The binder covered a largely acidic patch on a thioredoxin-like fold domain-containing protein from Actinomycetota. There, a short helix displays a tryptophan, and the flanking loops contribute leucines, carboxylates and open backbone groups.

Target sequence: MSSYLLDKESEELLIAVIKNDCPTCQLLIPTLDNLGKAGKVTVVLQDEIDFPSEADWVIDDKELEVSWNLNLDSVPTLLHFKNGREIERTVGWSREEWRKITGDSTLGDDLPEFKPG

Starting minibinder, 94 residues: SSPLIRGTLRRIRRVIDEIRRIRPGAFPRDLADLEEKLRVLYDGGPAGFPSEEAYREALRRTLEDARRRARLLARRGSPNAAEAVRYIDLVLAQ

In silico complex, binder last:
């Protein structure tokens, strides 16, 4: 994990990792863009996936160094850090899990209940 | 497929094996997907695809993904991974 992502002690940090050749990742792009614009998530891109925003919260990980350090299984993965330490993660899309982790009880009303990664 | 392409695919397979040896469980689904793509390209060659264009696109995508993973190990000092990157670059330049 780069120091940029963890420099803010005592803060909660949500990280979502996605890639292009991933149907569930493609499904989540609008949801992730909205979450990022709201300051709720940092999005990590593993390749040339076409993400609609260019911002400080959109991280280029084409070298896979962040993904390697996070011990990624597959994508999409949503990770929750508190005080610089990972406290949970979920792989794939689960409306219930993503609502729990983001704290947004309305998240994904227009998405399926579940779509694996 | 050409001897260069087949040799490159074999080198990528060794990179996958090395990743698994260094960190068992790293990218388990991504590496399994890459392995299957390598098998399809190696066993079938161009004839295993609907068109030459489909074959070339699948090859390009597979090699670009493999290169990212090989570069990860090459930066960590793997000579096999560094060689795989060089061969991938030769294929992609064509």
């Amino acid at each position: 994990m780069s120091s940029y992502l963890l420099d803010k002690e005592s803060e909660e940090l949500l990280i979502a990792v996605i890639k292009n050749d991933c149907p569930t990742c493609q499904l989540l792009i609008p949801t992730l863009d909205n979450l990022g614009k709201a300051g709720k998530v940092t999005v990590v891109l593993q390749d040339e996936i076409d993400f609609p925003s260019e911002a400080d919260w959109v991280i280029d990980d084409k070298e896979l160094e962040v993904s390697w350090n996070l011990n990624l299984d597959s994508v999409p993965t949503l990770l929750h850090f508190k005080n610089g330490r990972e406290i949970e993660r979920t792989v794939g899309w689960s409306r219930e899990e993503w609502r729990k982790i983001t704290g947004d009880s309305t998240l994904g009303d227009d998405l399926p209940e579940f779509k694996p990664g | 497929s050409s001897p260069l392409i087949r040799g490159t695919l074999r080198r990528i397979r060794r990179v996958i094996d090395e990743i698994r040896r260094i960190r068992p469980g790293a990218f388990p689904r991504d590496l399994a997907d890459l392995e299957e793509k390598l098998r399809v390209l190696y066993d079938g060659g161009p004839a295993g695809f609907p068109s030459e264009e489909a074959y070339r696109e699948a090859l390009r995508r597979t090699l670009e993904d493999a290169r990212r993973r090989a570069r990860l190990l090459a930066r960590r000092g793997s000579p096999n991974a560094a060689e795989a990157v060089r061969y991938i670059d030769l294929v992609l330049a064509q």

Initially, the binder's first helix, the following loop and its third helix gathered around target Trp68, while its second helix began beside target Asp73. All structures and binding outcomes here were computed, and none was measured experimentally.

## Trial 1: Positions 30 and 68

The changes p.Asp30Lys and p.Arg68Ala replaced two salt-bridging residues. Binder Asp30, in the second helix, had paired with target Lys19, and binder Arg68, in the third, with target Glu48. Predicted affinity decreased sharply from the starting design, and no reliable pose emerged. Putting lysine opposite lysine plausibly caused repulsion, but the two changes could not be judged separately.

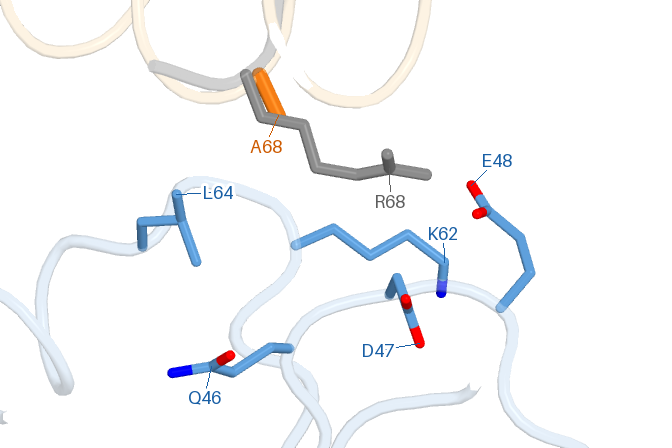
The p.Arg68Ala change, overlaid on the earlier pose, has its old side chain in gray and its new one in orange, with target residues including Asp47 and Glu48 in blue. Here and below, any dashes link polar atoms that lie close in one sampled model; the discussion ignores those that don't recur across predictions.

## Trial 2: Positions 27 and 37

Next came p.Phe27Leu with p.Lys37His. In the binder's loop, Phe27 had rested against target Ser67, Trp68 and Leu72, sharing a backbone hydrogen bond with the last. Binder Lys37, in the second helix, had no persistent contact. The pair came out far behind in the prediction and could not be placed confidently. Losing the aromatic ring seemed the likelier cause, given its contacts.

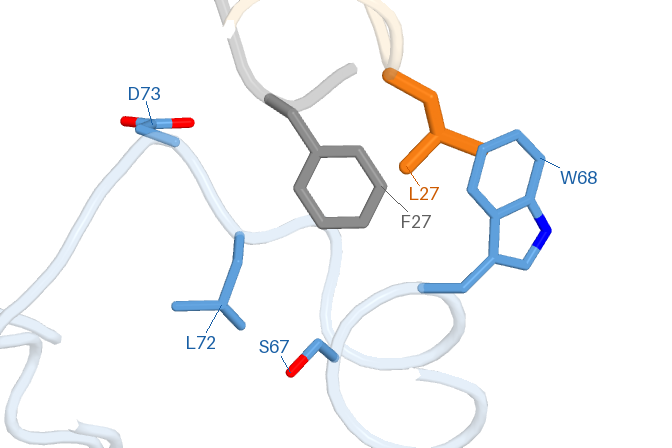
The p.Phe27Leu change is superimposed on the earlier pose beside target Ser67, Trp68 and Leu72.

## Trial 3: Position 29

With p.Arg29Gly, the second helix lost a side chain that had leaned on target Ser74. Computed binding stayed about level, and the change was not kept. Glycine only grazed target Asp73, and binder Leu72 lost contact with target Leu64, suggesting that neither lost contact was essential.

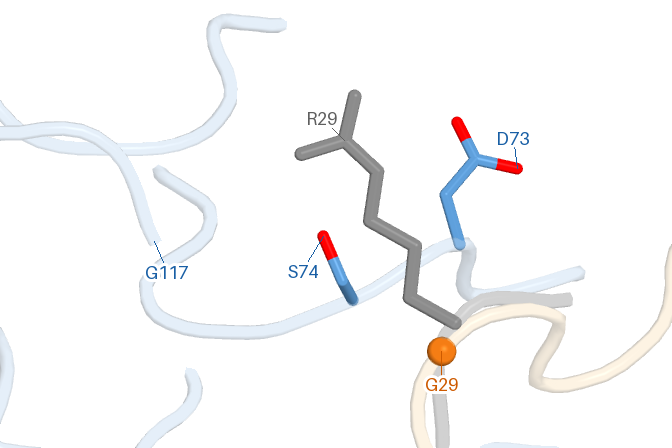
The p.Arg29Gly site appears with target Asp73, Ser74 and Gly117.

## Trial 4: Position 26

The change p.Ala26Lys lengthened a loop residue lying against target Trp68. It was predicted to be harmless, without enough benefit to be retained. The lysine touched target Trp68 and Asn71, hydrogen-bonding to Asn71 and the Trp68 backbone. Desolvating and ordering a flexible side chain may have offset those gains.

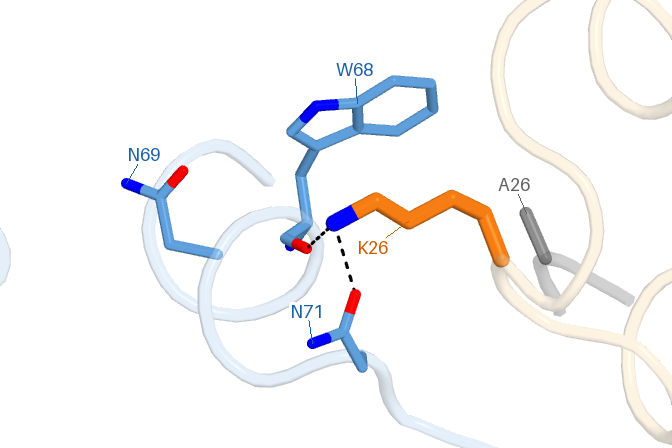
Target Trp68, Asn69 and Asn71 are drawn around p.Ala26Lys.

## Trial 5: Position 19

In the first helix, p.Ile19Phe replaced another neighbor of target Trp68. Predicted affinity was essentially unchanged, so the starting sequence remained the working design. Phenylalanine met the same tryptophan, which apparently accepted either hydrophobic shape.

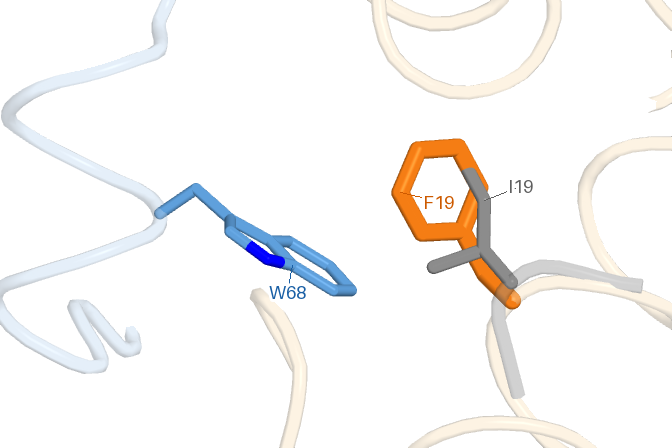
The p.Ile19Phe change is shown beside target Trp68.

## Trial 6: Position 28

At the start of the second helix, p.Pro28Arg replaced a proline that sat against target Asp73. Computed binding went up, and this became the working design. Arginine kept the contact and added a salt bridge, while the backbones of binder residues 28 and 29 both hydrogen-bonded to that of target Asp73. Charge pairing probably helped, as might the backbone NH that proline lacks.

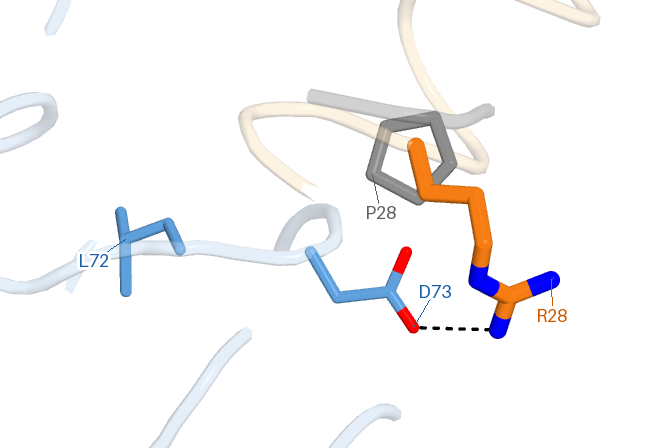
Target Leu72 and Asp73 accompany p.Pro28Arg.

## Trial 7: Positions 27 and 76

This trial combined p.Phe27Trp and p.Arg76Ser. Binder Phe27 had contacted target Ser67, Trp68 and the Leu72 backbone, while binder Arg76, in the third helix, had paired with target Glu65. The combination was predicted to be very harmful and was dropped. Tryptophan retained the backbone bond and touched target Leu64, Trp68 and Leu72, but serine made no lasting contact. Binder Arg75 also lost its bridge to target Glu65. Leaving that carboxylate without either partner may have been costly, though the bulkier ring could have contributed.

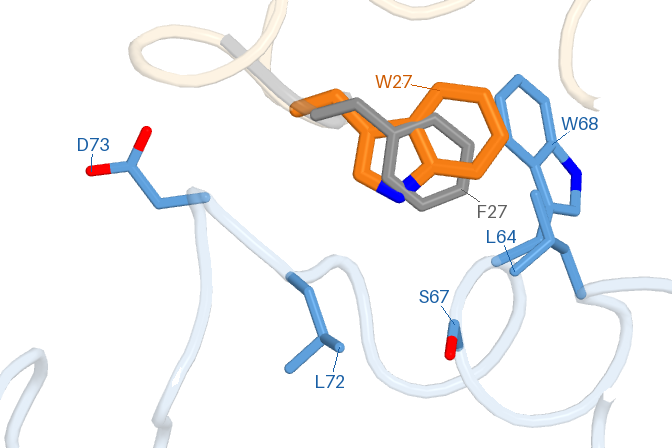
The p.Phe27Trp change appears among target Leu64, Ser67, Trp68 and Leu72.

## Trial 8: Positions 23 and 27

Both p.Arg23Val and p.Phe27Lys fell in the loop. Binder Arg23 had lain along target Trp68 and hydrogen-bonded to its backbone, while binder Phe27 had covered target Ser67 and Trp68. Computed binding went down steeply, leaving no trustworthy pose. Valine's side chain cannot donate a hydrogen bond, and lysine would bring charge to a largely nonpolar spot, so either could have been responsible.

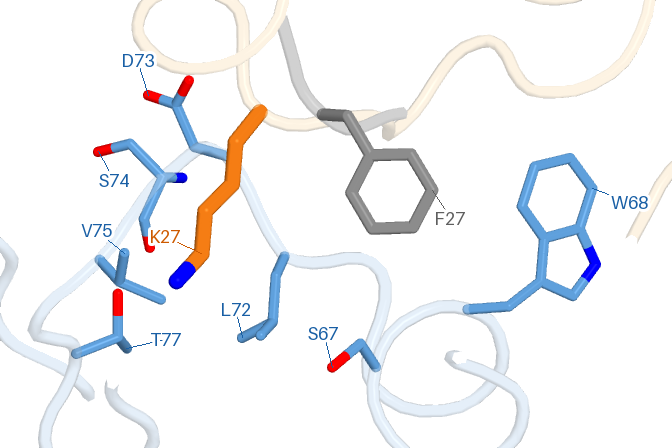
The p.Phe27Lys change is laid over the earlier pose near target Ser67, Trp68, Leu72 and Asp73.

## Trial 9: Position 75

In the third helix, p.Arg75His replaced an arginine that had lain against target Glu63, hydrogen-bonded to its backbone and bridged to target Glu65. Predicted affinity decreased. Histidine only brushed the two glutamates, probably being too short and too weakly charged to substitute, although binder Arg71 gained a bridge to target Glu63.

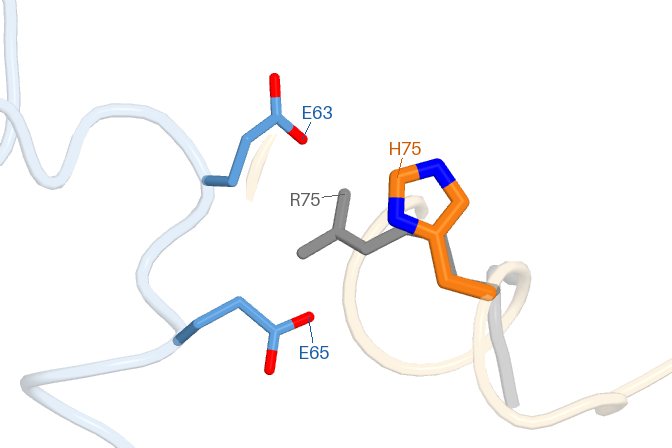
Target Glu63 and Glu65 are shown with p.Arg75His.

## Trial 10: Position 23

The change p.Arg23Lys exchanged basic residues where the loop met the side chain and backbone of target Trp68. It came out ahead in the prediction and joined the working design. Lysine preserved both interactions and also touched target Asn71, which gained a hydrogen bond from the backbone of binder Ala26. The slimmer side chain may have fitted this helix end better.

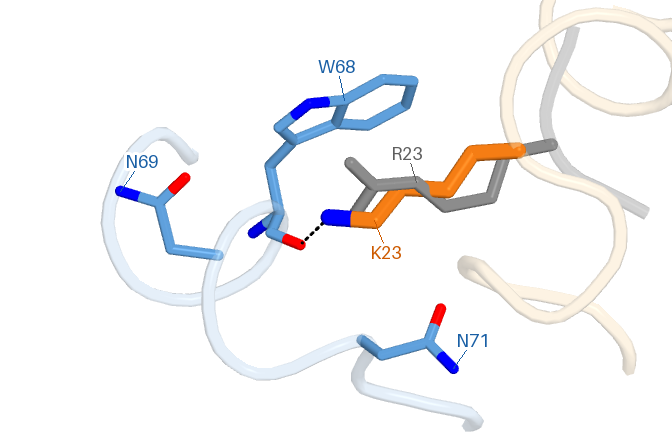
The p.Arg23Lys change is pictured with target Trp68, Asn69 and Asn71.

## Trial 11: Positions 27 and 75

Here p.Phe27Tyr accompanied p.Arg75Phe. Binder Phe27 had by now nestled against target Leu64, Ser67 and Trp68, and binder Arg75 had engaged target Glu63 and Glu65. Predicted affinity decreased greatly, with no dependable pose. Losing the arginine was a plausible cause, given the histidine result, but the added hydroxyl's effect remained unresolved.

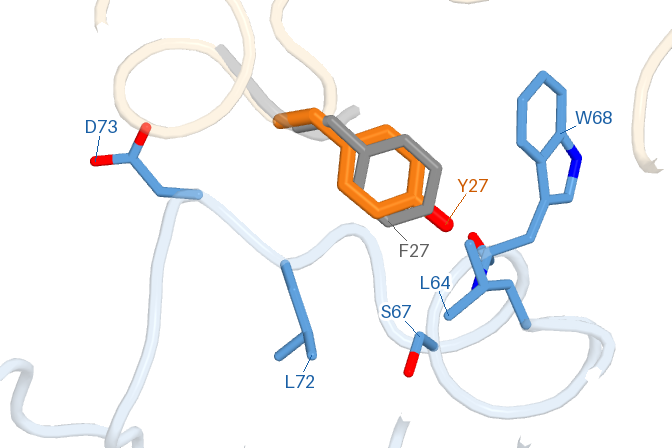
Target Leu64, Ser67, Trp68 and Leu72 frame p.Phe27Tyr.

## Trial 12: Positions 19 and 69

The change p.Ile19Phe returned, now with p.Arg69Tyr. Binder Ile19 had touched target Trp68, while binder Arg69, in the third helix, had sat near the similarly charged target Lys19. Together they were predicted to be helpful, and both were carried forward. Phenylalanine stayed on target Trp68, tyrosine settled against target Leu64, and binder Arg68 gained hydrogen bonds to the backbones of target Gln46 and Lys62. Since p.Ile19Phe alone had been neutral in an earlier background, exchanging repulsion for packing at position 69 was the likelier explanation.

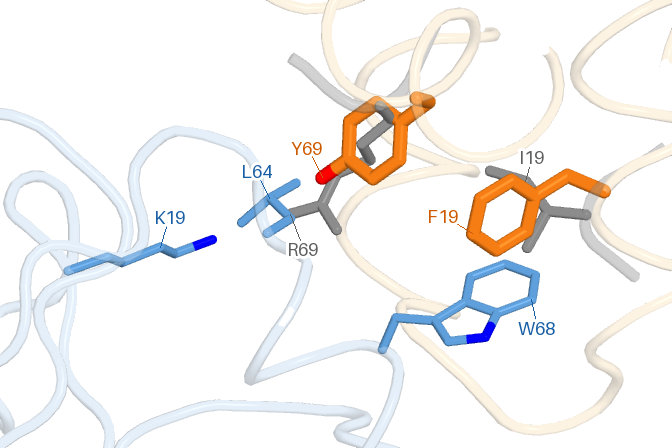
The p.Arg69Tyr and p.Ile19Phe changes appear with target Lys19, Leu64 and Trp68.

## Trial 13: Position 69

With p.Tyr69Ile, the ring lying on target Leu64 gave way to a branched aliphatic group. The variant came out far behind the working design in the prediction. Isoleucine found no stable contact, and the links from binder Arg68 to target Lys62 and binder Arg71 to target Glu63 disappeared. Being uncharged was apparently insufficient here, and the ring's reach probably mattered.

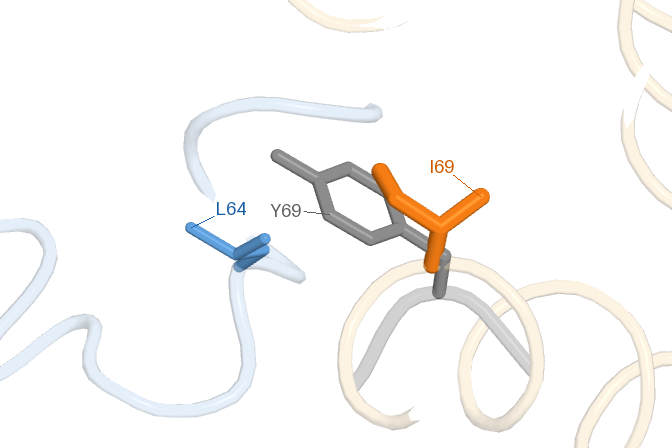
Target Leu64 is drawn beside p.Tyr69Ile.

## Trial 14: Positions 27 and 76

This trial paired p.Phe27Gln with p.Arg76Lys. Binder Phe27 had touched target Leu64 and Ser67, with backbone bonds to target Leu72 and Asp73. Binder Arg76 had bridged to target Glu65 and leaned on target Trp68. Computed binding went down. Lysine preserved both of arginine's interactions, whereas glutamine kept only the backbone bonds, pointing tentatively to the lost ring packing.

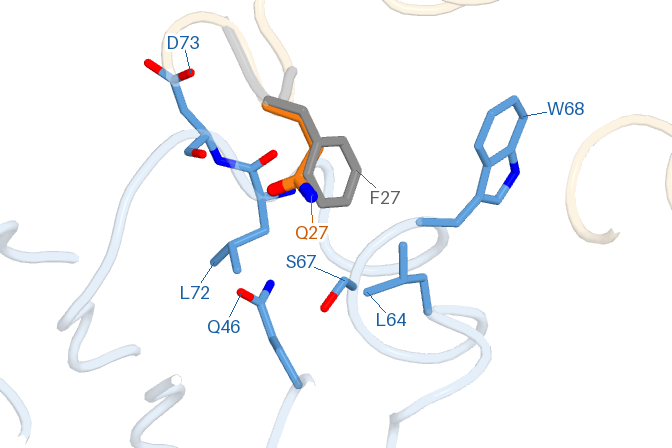
The p.Phe27Gln change is seen with target Leu64, Ser67, Leu72 and Asp73.

## Trial 15: Position 76

On its own, p.Arg76Tyr replaced the arginine spanning target Glu65 and Trp68. It was predicted to be harmful. Tyrosine still met target Trp68 and hydrogen-bonded to target Glu65 and Asn69, but the salt bridge was gone, as was that between binder Arg75 and target Glu63. Neutral hydrogen bonds seemed a poor substitute for charge on this acidic edge.

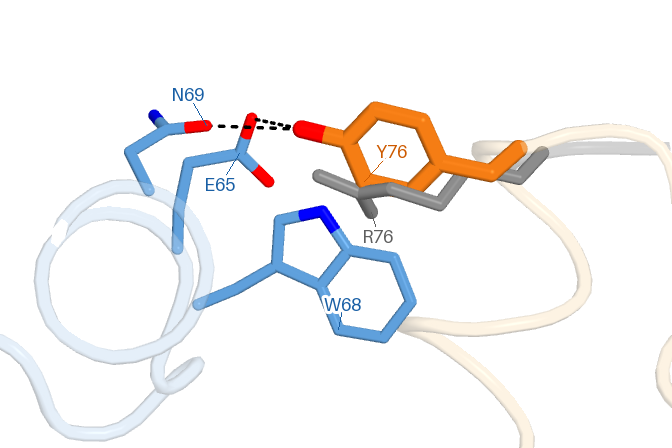
Target Glu65, Trp68 and Asn69 are displayed with p.Arg76Tyr.

## Trial 16: Position 25

The change p.Gly25Arg added a side chain where the loop only skimmed target Asp73. Predicted affinity hardly moved, and the change was not adopted. Arginine made just glancing contact with target Asn71 and Asp73, suggesting that extra charge offered little without a well-placed partner.

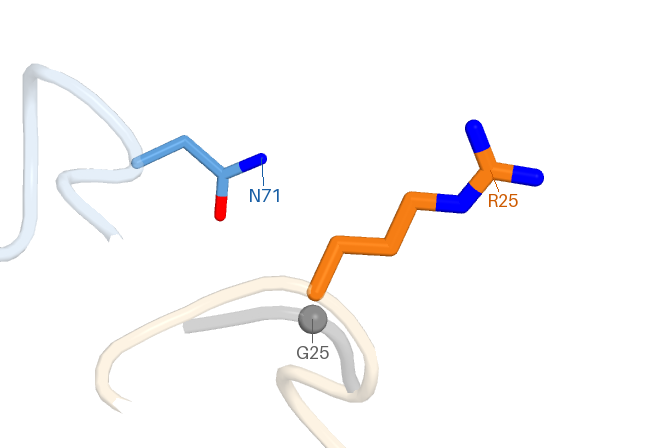
The p.Gly25Arg change is shown near target Asn71.

## What the predictions favored

The best design came from trial 12 and carried p.Ile19Phe, p.Arg23Lys, p.Pro28Arg and p.Arg69Tyr. It came out far ahead of the start in the prediction, with a confidently modelled interface.

Final sequence: SSPLIRGTLRRIRRVIDEFRRIKPGAFRRDLADLEEKLRVLYDGGPAGFPSEEAYREALRRTLEDARRYARLLARRGSPNAAEAVRYIDLVLAQ

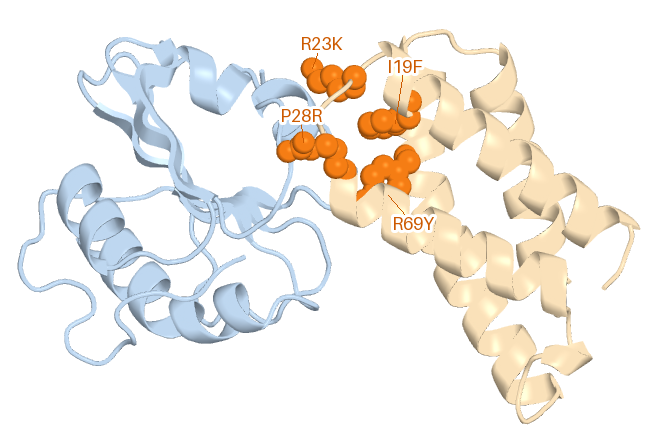
The final complex shows the target in pale blue and the binder in pale orange, with side chains that differ from the start as orange spheres.

The predictions favored surrounding target Trp68 with hydrophobic side chains, supplied by binder Phe19, Ile22, Leu72 and Leu73. They preferred lysine to arginine at binder position 23, arginine to proline at 28 opposite target Asp73, and tyrosine at 69 against target Leu64. Binder Arg75 and Arg76 provided the long, positive side chains that suited target Glu63 and Glu65.

They also supported keeping binder Phe27 and, more tentatively, binder Asp30 opposite target Lys19, although neither was ever changed alone. The substitutions to avoid were those that removed positive charge at binder position 75 or 76, or shortened position 69 to isoleucine. Adding or removing basic side chains at binder positions 25, 26 and 29 made little computed difference, so positive charge appeared most useful where it reached a specific partner.